# Shaping a minibinder against a hemerythrin-like domain

The target, a hemerythrin-like domain-containing protein: MAEVIWDNSLLIGVGLIDDQHKIWIDKFNKLASAVECRQGPYQISQTLSFLIDYTDLHFSTEEKHMAASSYHGLAAHKKKHDDLKDTLNELVRDYNEEGAYNALADHINNFLAKWLIDHIKQTDQKFGAFLREKKIEIKE

The starting minibinder, 68 residues long: SLSPARRRRIRRYIRRNQGEIAELRAALTDVIENNDLDDEDTQEEISDIRDRLAFFRGKAAIRRAQLQ

The two are predicted to dock like this:
Amino acid sequence: MAEVIWDNSLLIGVGLIDDQHKIWIDKFNKLASAVECRQGPYQISQTLSFLIDYTDLHFSTEEKHMAASSYHGLAAHKKKHDDLKDTLNELVRDYNEEGAYNALADHINNFLAKWLIDHIKQTDQKFGAFLREKKIEIKE
Amino acid sequence: SLSPARRRRIRRYIRRNQGEIAELRAALTDVIENNDLDDEDTQEEISDIRDRLAFFRGKAAIRRAQLQ
């Protein structure tokens, strides 16, 4: 079973974004559990939709604050966000149109969990470091 | 095993991913050949391109495994 376990090595040091990362991980783990336990198609589709909707909200929040703080890495960061959103849309289409359960499970187990952790640690933490260096505070 | 229609769709996904990889490899070559590699902005751009290469290579690998 793919499961992302929160620990403090995932903190970027920005309270709003750290809170969103915890929710994002929860949405991912709910999808992974629904797929692993072979829940019905409605439950899997619902948890996938919750993950996609929250992913969009979370990425939009980061991009907004990156723009407001003039973060030099916004364009490169947004490309990585768009790549994941396109991939999630592929998975939704495969699952809804063809019942592609095995394809969804393969992506969850062999790709998405690692990507999520790596994105937080390798990409989002750079933004956190930028804000600390520039002494910029992010409020709600 | 997979239906012919599903196999065609998976091969289409793989071709898209290979296209992205080819574009990113060309961009990486261009950055390396036309910039000062000691420059921090250049190093950051190289790192970002390499991250995206790993992303699309990982996707392609999963899709190839589905064809087995």
């Amino acid at each position: 079973m793919a499961e992302v376990i929160w620990d403090n090595s995932l903190l970027i040091g920005v309270g709003l974004i750290d809170d969103q990362h915890k929710i994002w991980i929860d949405k991912f783990n709910k999808l992974a559990s629904a797929v692993e336990c072979r829940q019905g198609p409605y439950q899997i589709s619902q948890t996938l939709s919750f993950l996609i909707d929250y992913t969009d909200l979370h990425f939009s929040t980061e991009e907004k604050h990156m723009a407001a703080s003039s973060y030099h890495g916004l364009a490169a960061h947004k490309k990585k966000h768009d790549d994941l959103k396109d991939t999630l849309n592929e998975l939704v289409r495969d699952y809804n149109e063809e019942g592609a359960y095995n394809a969804l499970a393969d992506h969850i187990n062999n790709f998405l969990a690692k990507w999520l952790i790596d994105h937080i640690k390798q990409t989002d933490q750079k933004f956190g470091a930028f804000l600390r260096e520039k002494k910029i505070e992010i409020k709600e | 095993s997979l239906s012919p229609a599903r196999r065609r769709r998976i091969r289409r996904y793989i071709r898209r991913n290979q296209g992205e990889i080819a574009e990113l490899r060309a961009a990486l070559t261009d950055v390396i050949e036309n910039n000062d590699l000691d420059d921090e902005d250049t190093q950051e751009e190289i790192s970002d391109i390499r991250d995206r290469l790993a992303f699309f290579r990982g996707k392609a690998a999963i899709r190839r495994a589905q064809l087995q």

The target site is mostly helical. Its Leu84, Phe111 and Trp115 form a hydrophobic patch beside Thr87. Lys79, Lys80 and Asp83 lie toward one end, and the acidic Glu90, Asp94 and Glu98 toward the other. The binder lays its second helix across the patch, while its first helix faces the acidic end.

All structures and outcomes here are computed with a structural model, so they are plausible but untested by experiment. Each design edits the baseline, meaning the best design so far.

## The second helix and positions outside the interface

What happens with Glu20→Met, in the binder's first helix?

Result: Computed binding goes down sharply. Glu20 has no lasting contact with the target, yet the variant cannot be placed reliably. The contacts do not explain this, and the edit is dropped.

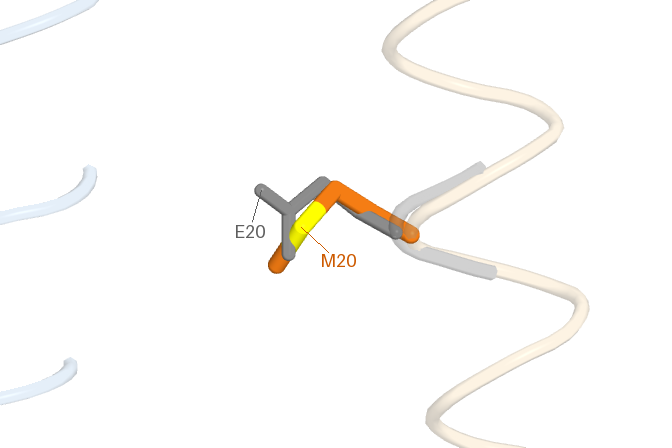
Glu20→Met overlaid on the baseline pose, with the old side chain gray and the new one orange; target residues, blue in these close-ups, are too distant to appear. The close-ups each come from a single predicted structure, whose polar contacts are dashed; a bond that most other predictions lack is treated as absent in the text.

How does the binder fare with Arg9→Glu in the first helix, plus Asp48→Ser and Phe55→Ser in the second?

Result: It is a far poorer predicted binder, with no dependable pose. In the baseline, Arg9 and Asp48 form salt bridges with the target's Glu98 and Lys80 respectively, and Phe55 rests against its Asp83, Leu84, Phe111 and Trp115. A reversed charge, a removed charge or the loss of a large ring could each be responsible.

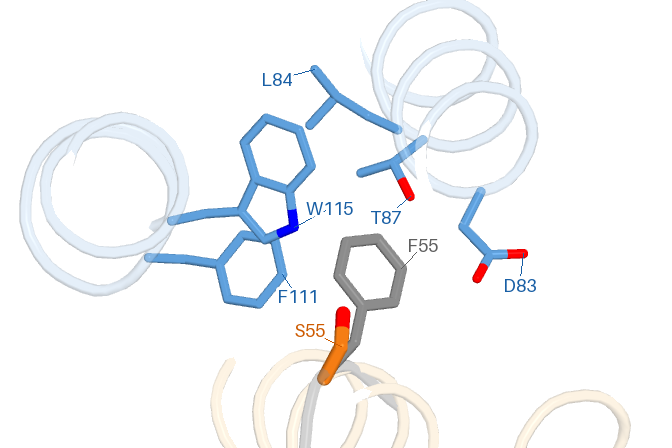
Phe55→Ser on the baseline pose, with target Asp83, Leu84, Thr87, Phe111 and Trp115.

What does Ile62→Leu do in the second helix?

Result: The edit is predicted to be strongly deleterious. Ile62 lies against the target's His107, Asn110 and Phe111, and with leucine the model finds no convincing placement. The two side chains are isomers, so branching may matter in these surroundings.

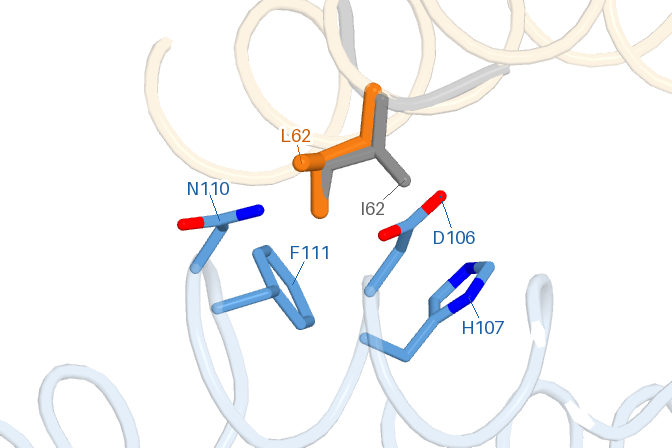
Ile62→Leu on the baseline pose, with target Asp106, His107, Asn110 and Phe111.

And Thr42→Val, earlier in the same helix?

Result: By the model, this design is much less likely to bind. Swapping a hydroxyl for a methyl leaves the pose uncertain, although Thr42 has no regular partner on the target. The interface offers no explanation, and the starting design remains the baseline.

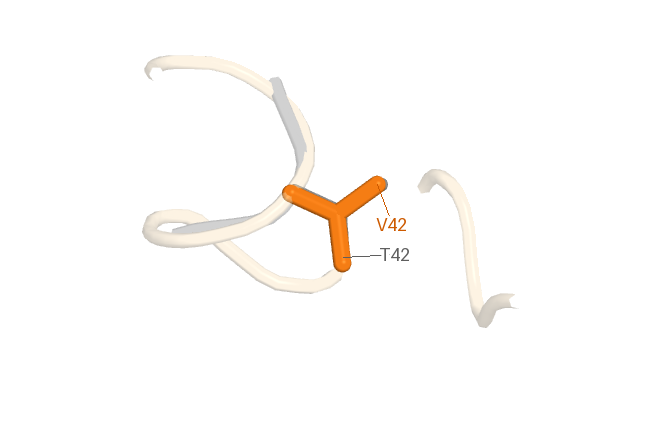
Thr42→Val on the baseline pose, with no target residue near enough to draw.

## Around the target's Phe111 and acidic end

What follows from Tyr13→Arg in the first helix, with Lys59→Leu and Ile62→Leu in the second?

Result: Computed binding goes up, and all three edits enter the baseline. Tyr13 leaned on the target's Glu90 and hydrogen-bonded to Asp94, whereas Arg13 forms salt bridges with both. Leu59 gives up lysine's polar links to target Thr87 and Glu90 but stays against Thr87 and Phe111. Leu62 keeps target His107 and Phe111 and trades Asn110 for Asp106. Elsewhere, binder Ser47 gains a hydrogen bond to target Lys126, while binder Arg63 lets go of Asp94 and His107.

A positive charge among acids and a nonpolar side chain beside Phe111 both make chemical sense, but neither is isolated. Notice that Leu62, costly alone, is acceptable in this company.

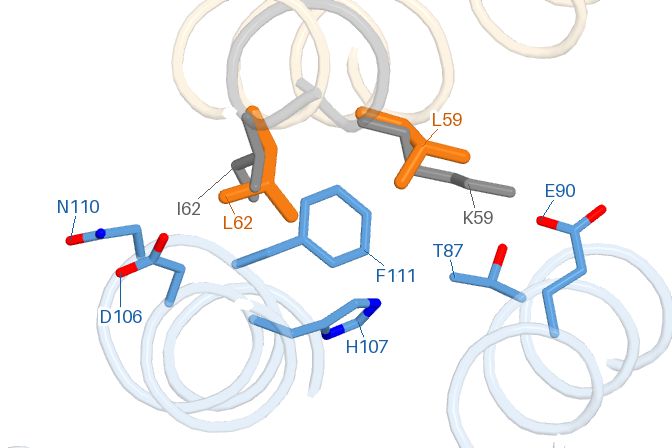
Ile62→Leu and Lys59→Leu, with target Thr87, Glu90, Asp106, His107, Asn110 and Phe111.

How does this baseline respond to Ala5→Arg, Arg13→Ile and Leu62→Ile?

Result: The set is predicted to be neutral and is not kept. Position 5, in the first helix, engages nothing before or after. Ile13 loses the salt bridges and only grazes target Glu90, while Ile62 returns from target Asp106 to Asn110. Binder Arg63 regains Asp94 and His107, which may offset the loss at position 13.

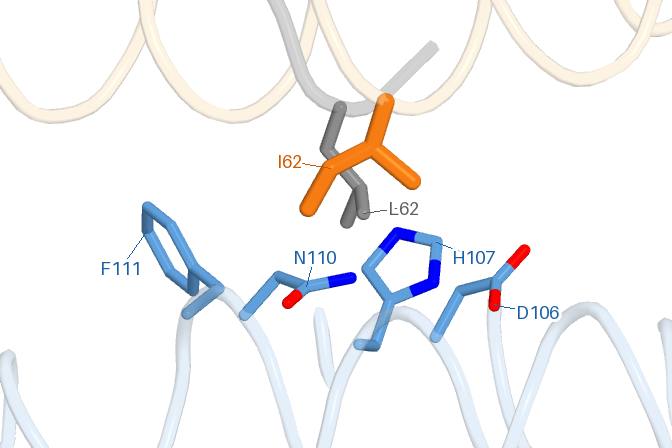
Leu62→Ile, with target Asp106, His107, Asn110 and Phe111.

What about Arg6→Trp, near the start of the first helix?

Result: Computed binding falls steeply. Arg6 pairs with the target's Glu98, and the variant has no reliable pose. Tryptophan cannot form that salt bridge, and its bulk may also suit this acidic edge poorly.

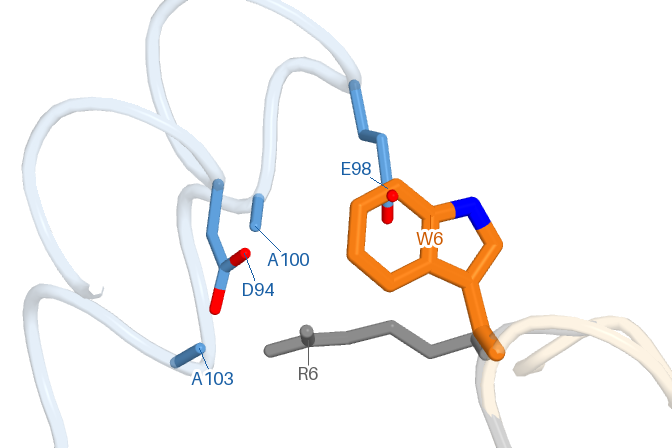
Arg6→Trp on the baseline pose, with target Asp94, Glu98, Ala100 and Ala103.

What is the effect of Thr29→Ala, farther along that helix?

Result: Computed binding is about unchanged, and the baseline stays. Neither side chain holds a contact with the target.

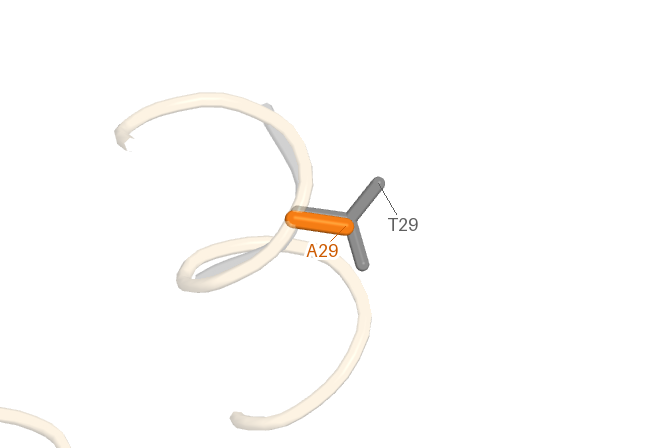
Thr29→Ala, with no target residue near enough to draw.

Where does Gln66→Glu, at the end of the second helix, take the design?

Result: It is predicted to be beneficial and is carried forward. Gln66 brushes the target's Ala103 and Asp106, and Glu66 brushes only Ala103. The hydrogen bond from binder Ser47 to target Lys126 also disappears, so the contacts do not account for the gain.

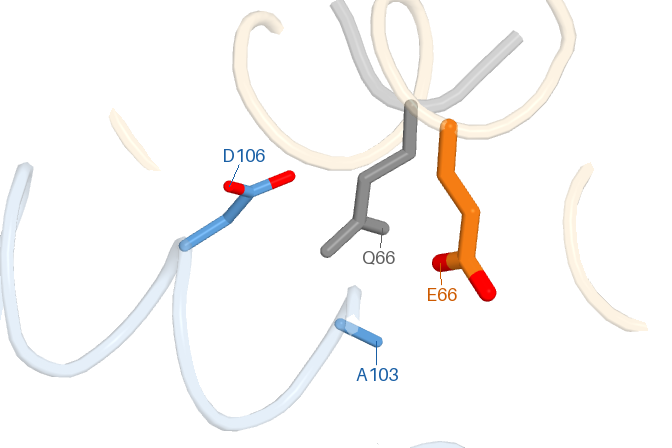
Gln66→Glu, with target Ala103 and Asp106.

## The central patch and its charged rim

What do Arg13→Lys, Asp51→Val and Phe56→Tyr do together?

Result: They give a much poorer predicted binder that the model cannot place with confidence. In the baseline, Arg13 bridges to target Glu90 and Asp94, Asp51 pairs with target Lys80, and Phe56 rests on target Asp83. Valine cannot pair with lysine, which makes it a suspect, but the two conservative edits are not cleared.

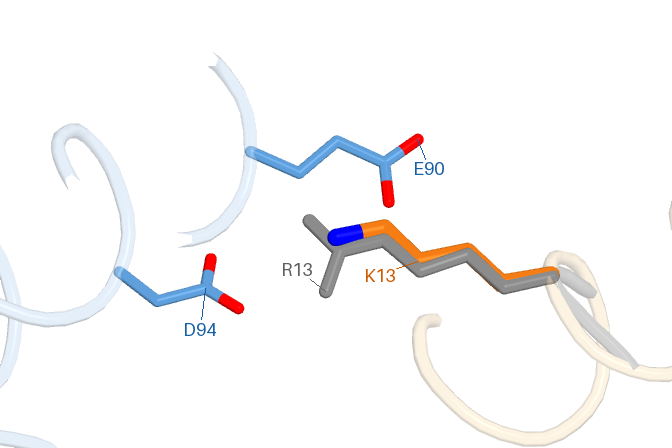
Arg13→Lys on the baseline pose, with target Glu90 and Asp94.

How about Gly19→Ala and Arg25→Glu in the first helix, with Ala54→Glu in the second?

Result: The design is about as likely to bind as the baseline, by the model, and is set aside. Positions 19 and 25 remain out of contact. Glu54 reaches the target's Lys114 but also comes near its Asp118, so attraction and repulsion may cancel. Binder Asp48 meanwhile loses a salt bridge to target Lys126.

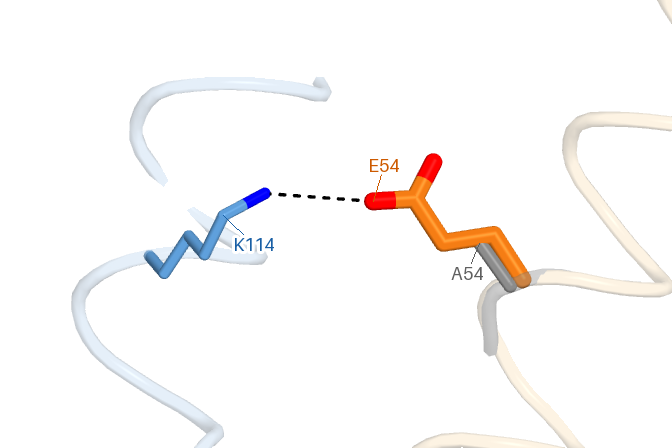
Ala54→Glu, with target Lys114.

What if Arg13→Tyr, Leu59→Lys and Leu62→Ile restore the starting residues?

Result: Computed binding goes far down, and no trustworthy pose remains. The edits replace Arg13 at the target's acids, Leu59 at its Thr87, and Leu62 at its Asp106, His107 and Phe111. This supports the value of the earlier trio as a group, for which Glu66 is apparently no substitute.

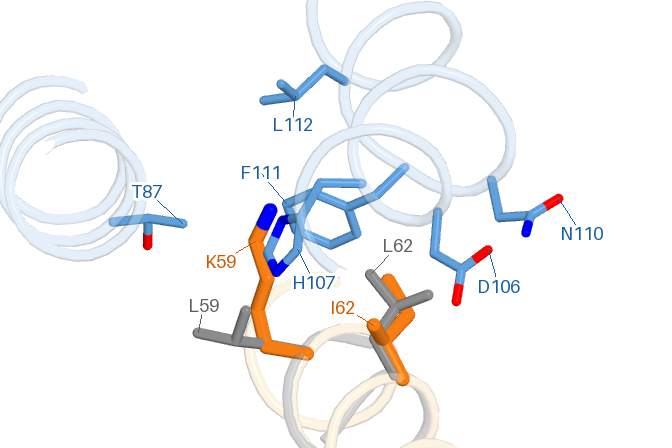
Leu59→Lys and Leu62→Ile on the baseline pose, with target Thr87, Asp106, His107, Asn110, Phe111 and Leu112.

What comes of Arg13→Tyr, Phe56→Arg and Leu59→Met?

Result: The combination is predicted to be strongly deleterious. Arg56 turns a packing contact with target Asp83 into salt bridges with Asp83 and Asp86, and Met59 extends beyond target Thr87 to His107 and Phe111. However, Tyr13 merely rests on target Glu90 without arginine's salt bridges, and binder Arg6 parts from target Glu98. Those losses may dominate; new contacts alone do not guarantee a better prediction.

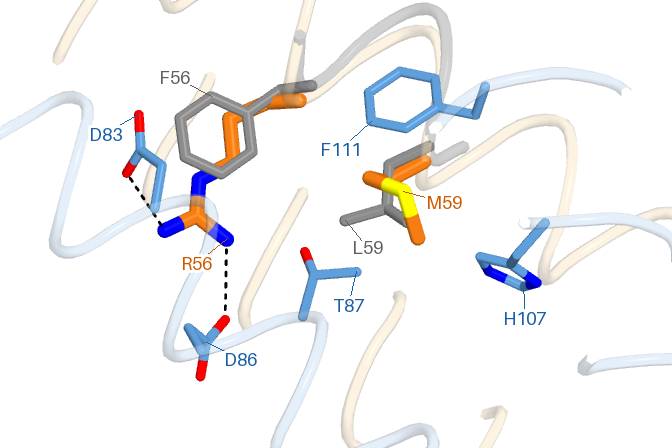
Leu59→Met and Phe56→Arg, with target Asp83, Asp86, Thr87, His107 and Phe111.

How do Arg13→Lys, Asp48→Pro and Phe55→Met fare?

Result: By the model, binding becomes much less likely, and the pose is unresolved. Asp48 had paired with the target's Lys80 and Lys126, and proline both removes that charge and tends to disrupt helices. Methionine lacks the flat ring that covers the hydrophobic patch, and lysine may engage the target's acids less well than arginine. The blame cannot be divided.

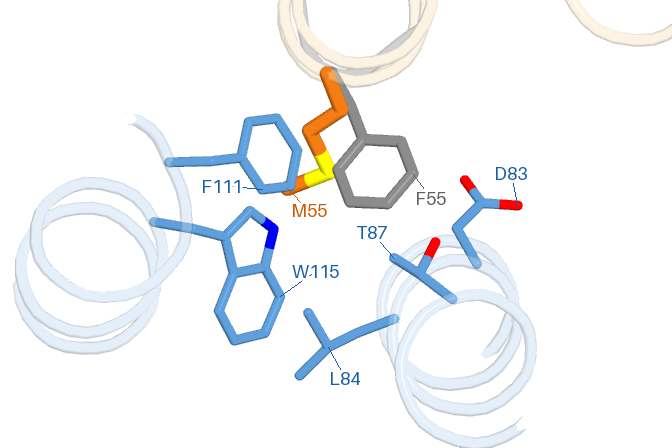
Phe55→Met on the baseline pose, with target Asp83, Leu84, Thr87, Phe111 and Trp115.

What happens with Glu44→Gln, Ser47→Gln and Arg52→Tyr, all in the second helix?

Result: Computed binding drops a long way, with no credible placement. In the baseline, Glu44 hydrogen-bonds to target His72, Ser47 skims target Lys126, and Arg52 pairs with target Asp83 despite lying against Lys79. Losing that pair may cost more than relieving the like charges gains, though the other edits could contribute.

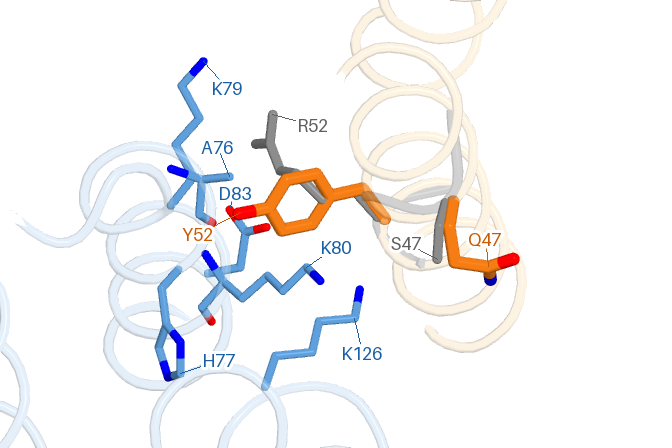
Arg52→Tyr and Ser47→Gln on the baseline pose, with target Ala76, His77, Lys79, Lys80, Asp83 and Lys126.

## The contact faces of both helices

What do Ile10→Val, Arg13→Leu and Arg25→Glu do in the first helix?

Result: This is a better predicted binder, and it becomes the baseline. Positions 10 and 25 make no persistent target contact. Leu13 only lightly meets target Glu90 and Asp94, giving up arginine's salt bridges but also removing a positive charge near target Arg93. Binder Arg9 and Asp48 lose their bridges to Glu98 and Lys126 respectively. Reduced repulsion or a change within the binder might help, but the contacts do not settle it.

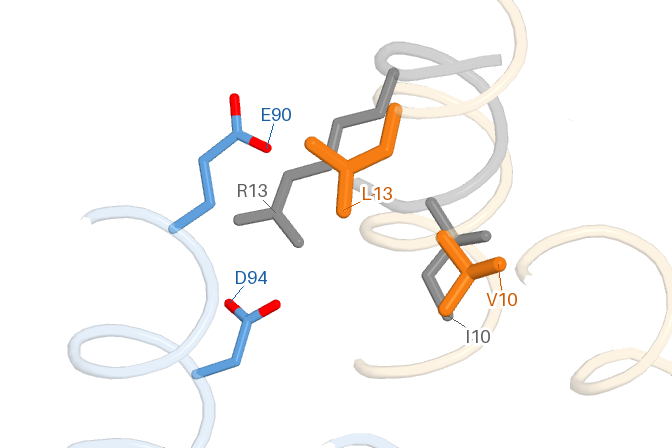
Arg13→Leu and Ile10→Val, with target Glu90 and Asp94.

And Glu44→Ser, Phe55→His and Glu66→Gly in the second?

Result: Computed binding goes down greatly. Ser44 loses the hydrogen bond to target His72, and Gly66 no longer reaches target Ala103. His55 hydrogen-bonds to the target's Thr87 and Trp115 but loses touch with Leu84. A polar ring may suit this greasy patch poorly, although it is not tested alone.

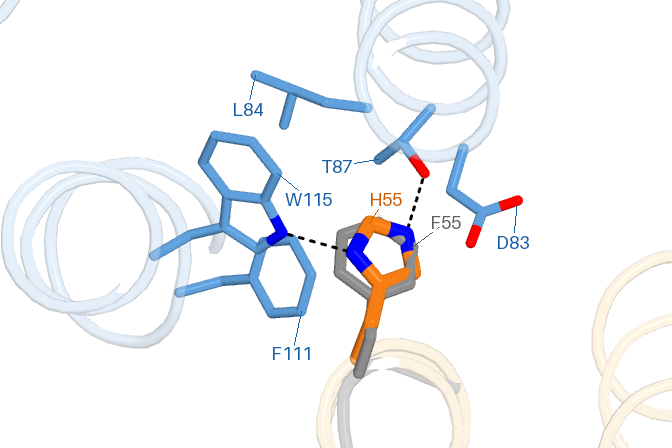
Phe55→His, with target Asp83, Leu84, Thr87, Phe111 and Trp115.

What does Ala54→Glu do by itself?

Result: It is predicted to be neutral and is not adopted. Where alanine had no partner, glutamate again pairs with target Lys114 while approaching Asp118, consistent with the two effects cancelling.

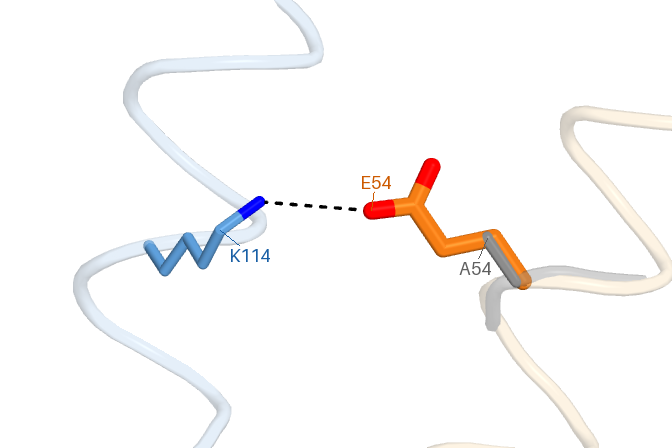
Ala54→Glu beside target Lys114.

## The whole interface

The best design carries Ile10→Val, Tyr13→Leu, Arg25→Glu, Lys59→Leu, Ile62→Leu and Gln66→Glu. It is a far better predicted binder than the start, and its interface is modelled with confidence.

Its sequence: SLSPARRRRVRRLIRRNQGEIAELEAALTDVIENNDLDDEDTQEEISDIRDRLAFFRGLAALRRAELQ

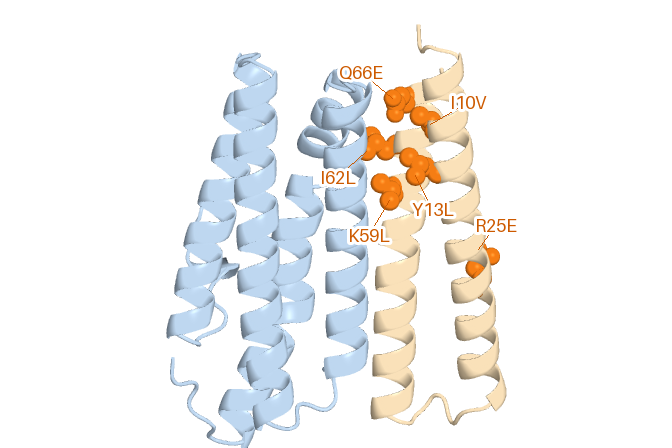
The final complex, with the target pale blue, the binder pale orange and side chains that differ from the start as orange spheres.

The predictions favor a hydrophobic center on the binder's second helix: Phe55 over the target's Leu84, Phe111 and Trp115, Leu59 against Thr87 and Phe111, and Leu62 against His107 and Phe111. Whether leucine or isoleucine suits position 62 appears to depend on the other residues present.

Around that center, they favor complementary polar groups. Binder Asp48 and Asp51 pair with target Lys80, Arg52 and Phe56 meet target Asp83, and Glu44 hydrogen-bonds to target His72. At the acidic end, binder Arg6 pairs with Asp94 and Glu98, Arg9 with Asp94, and Arg16 and Arg63 with Glu90. Position 13 needs no charge in this setting, and leucine serves.

The predictions argue against tryptophan at position 6 and, on evidence from combined edits only, against replacing Phe55 or removing the charges at 48, 51 and 52. An added salt bridge beside a like charge, as at 54, brings no computed gain. Positions outside the interface also deserve care, since methionine at 20 and valine at 42 each sharply lower predicted binding.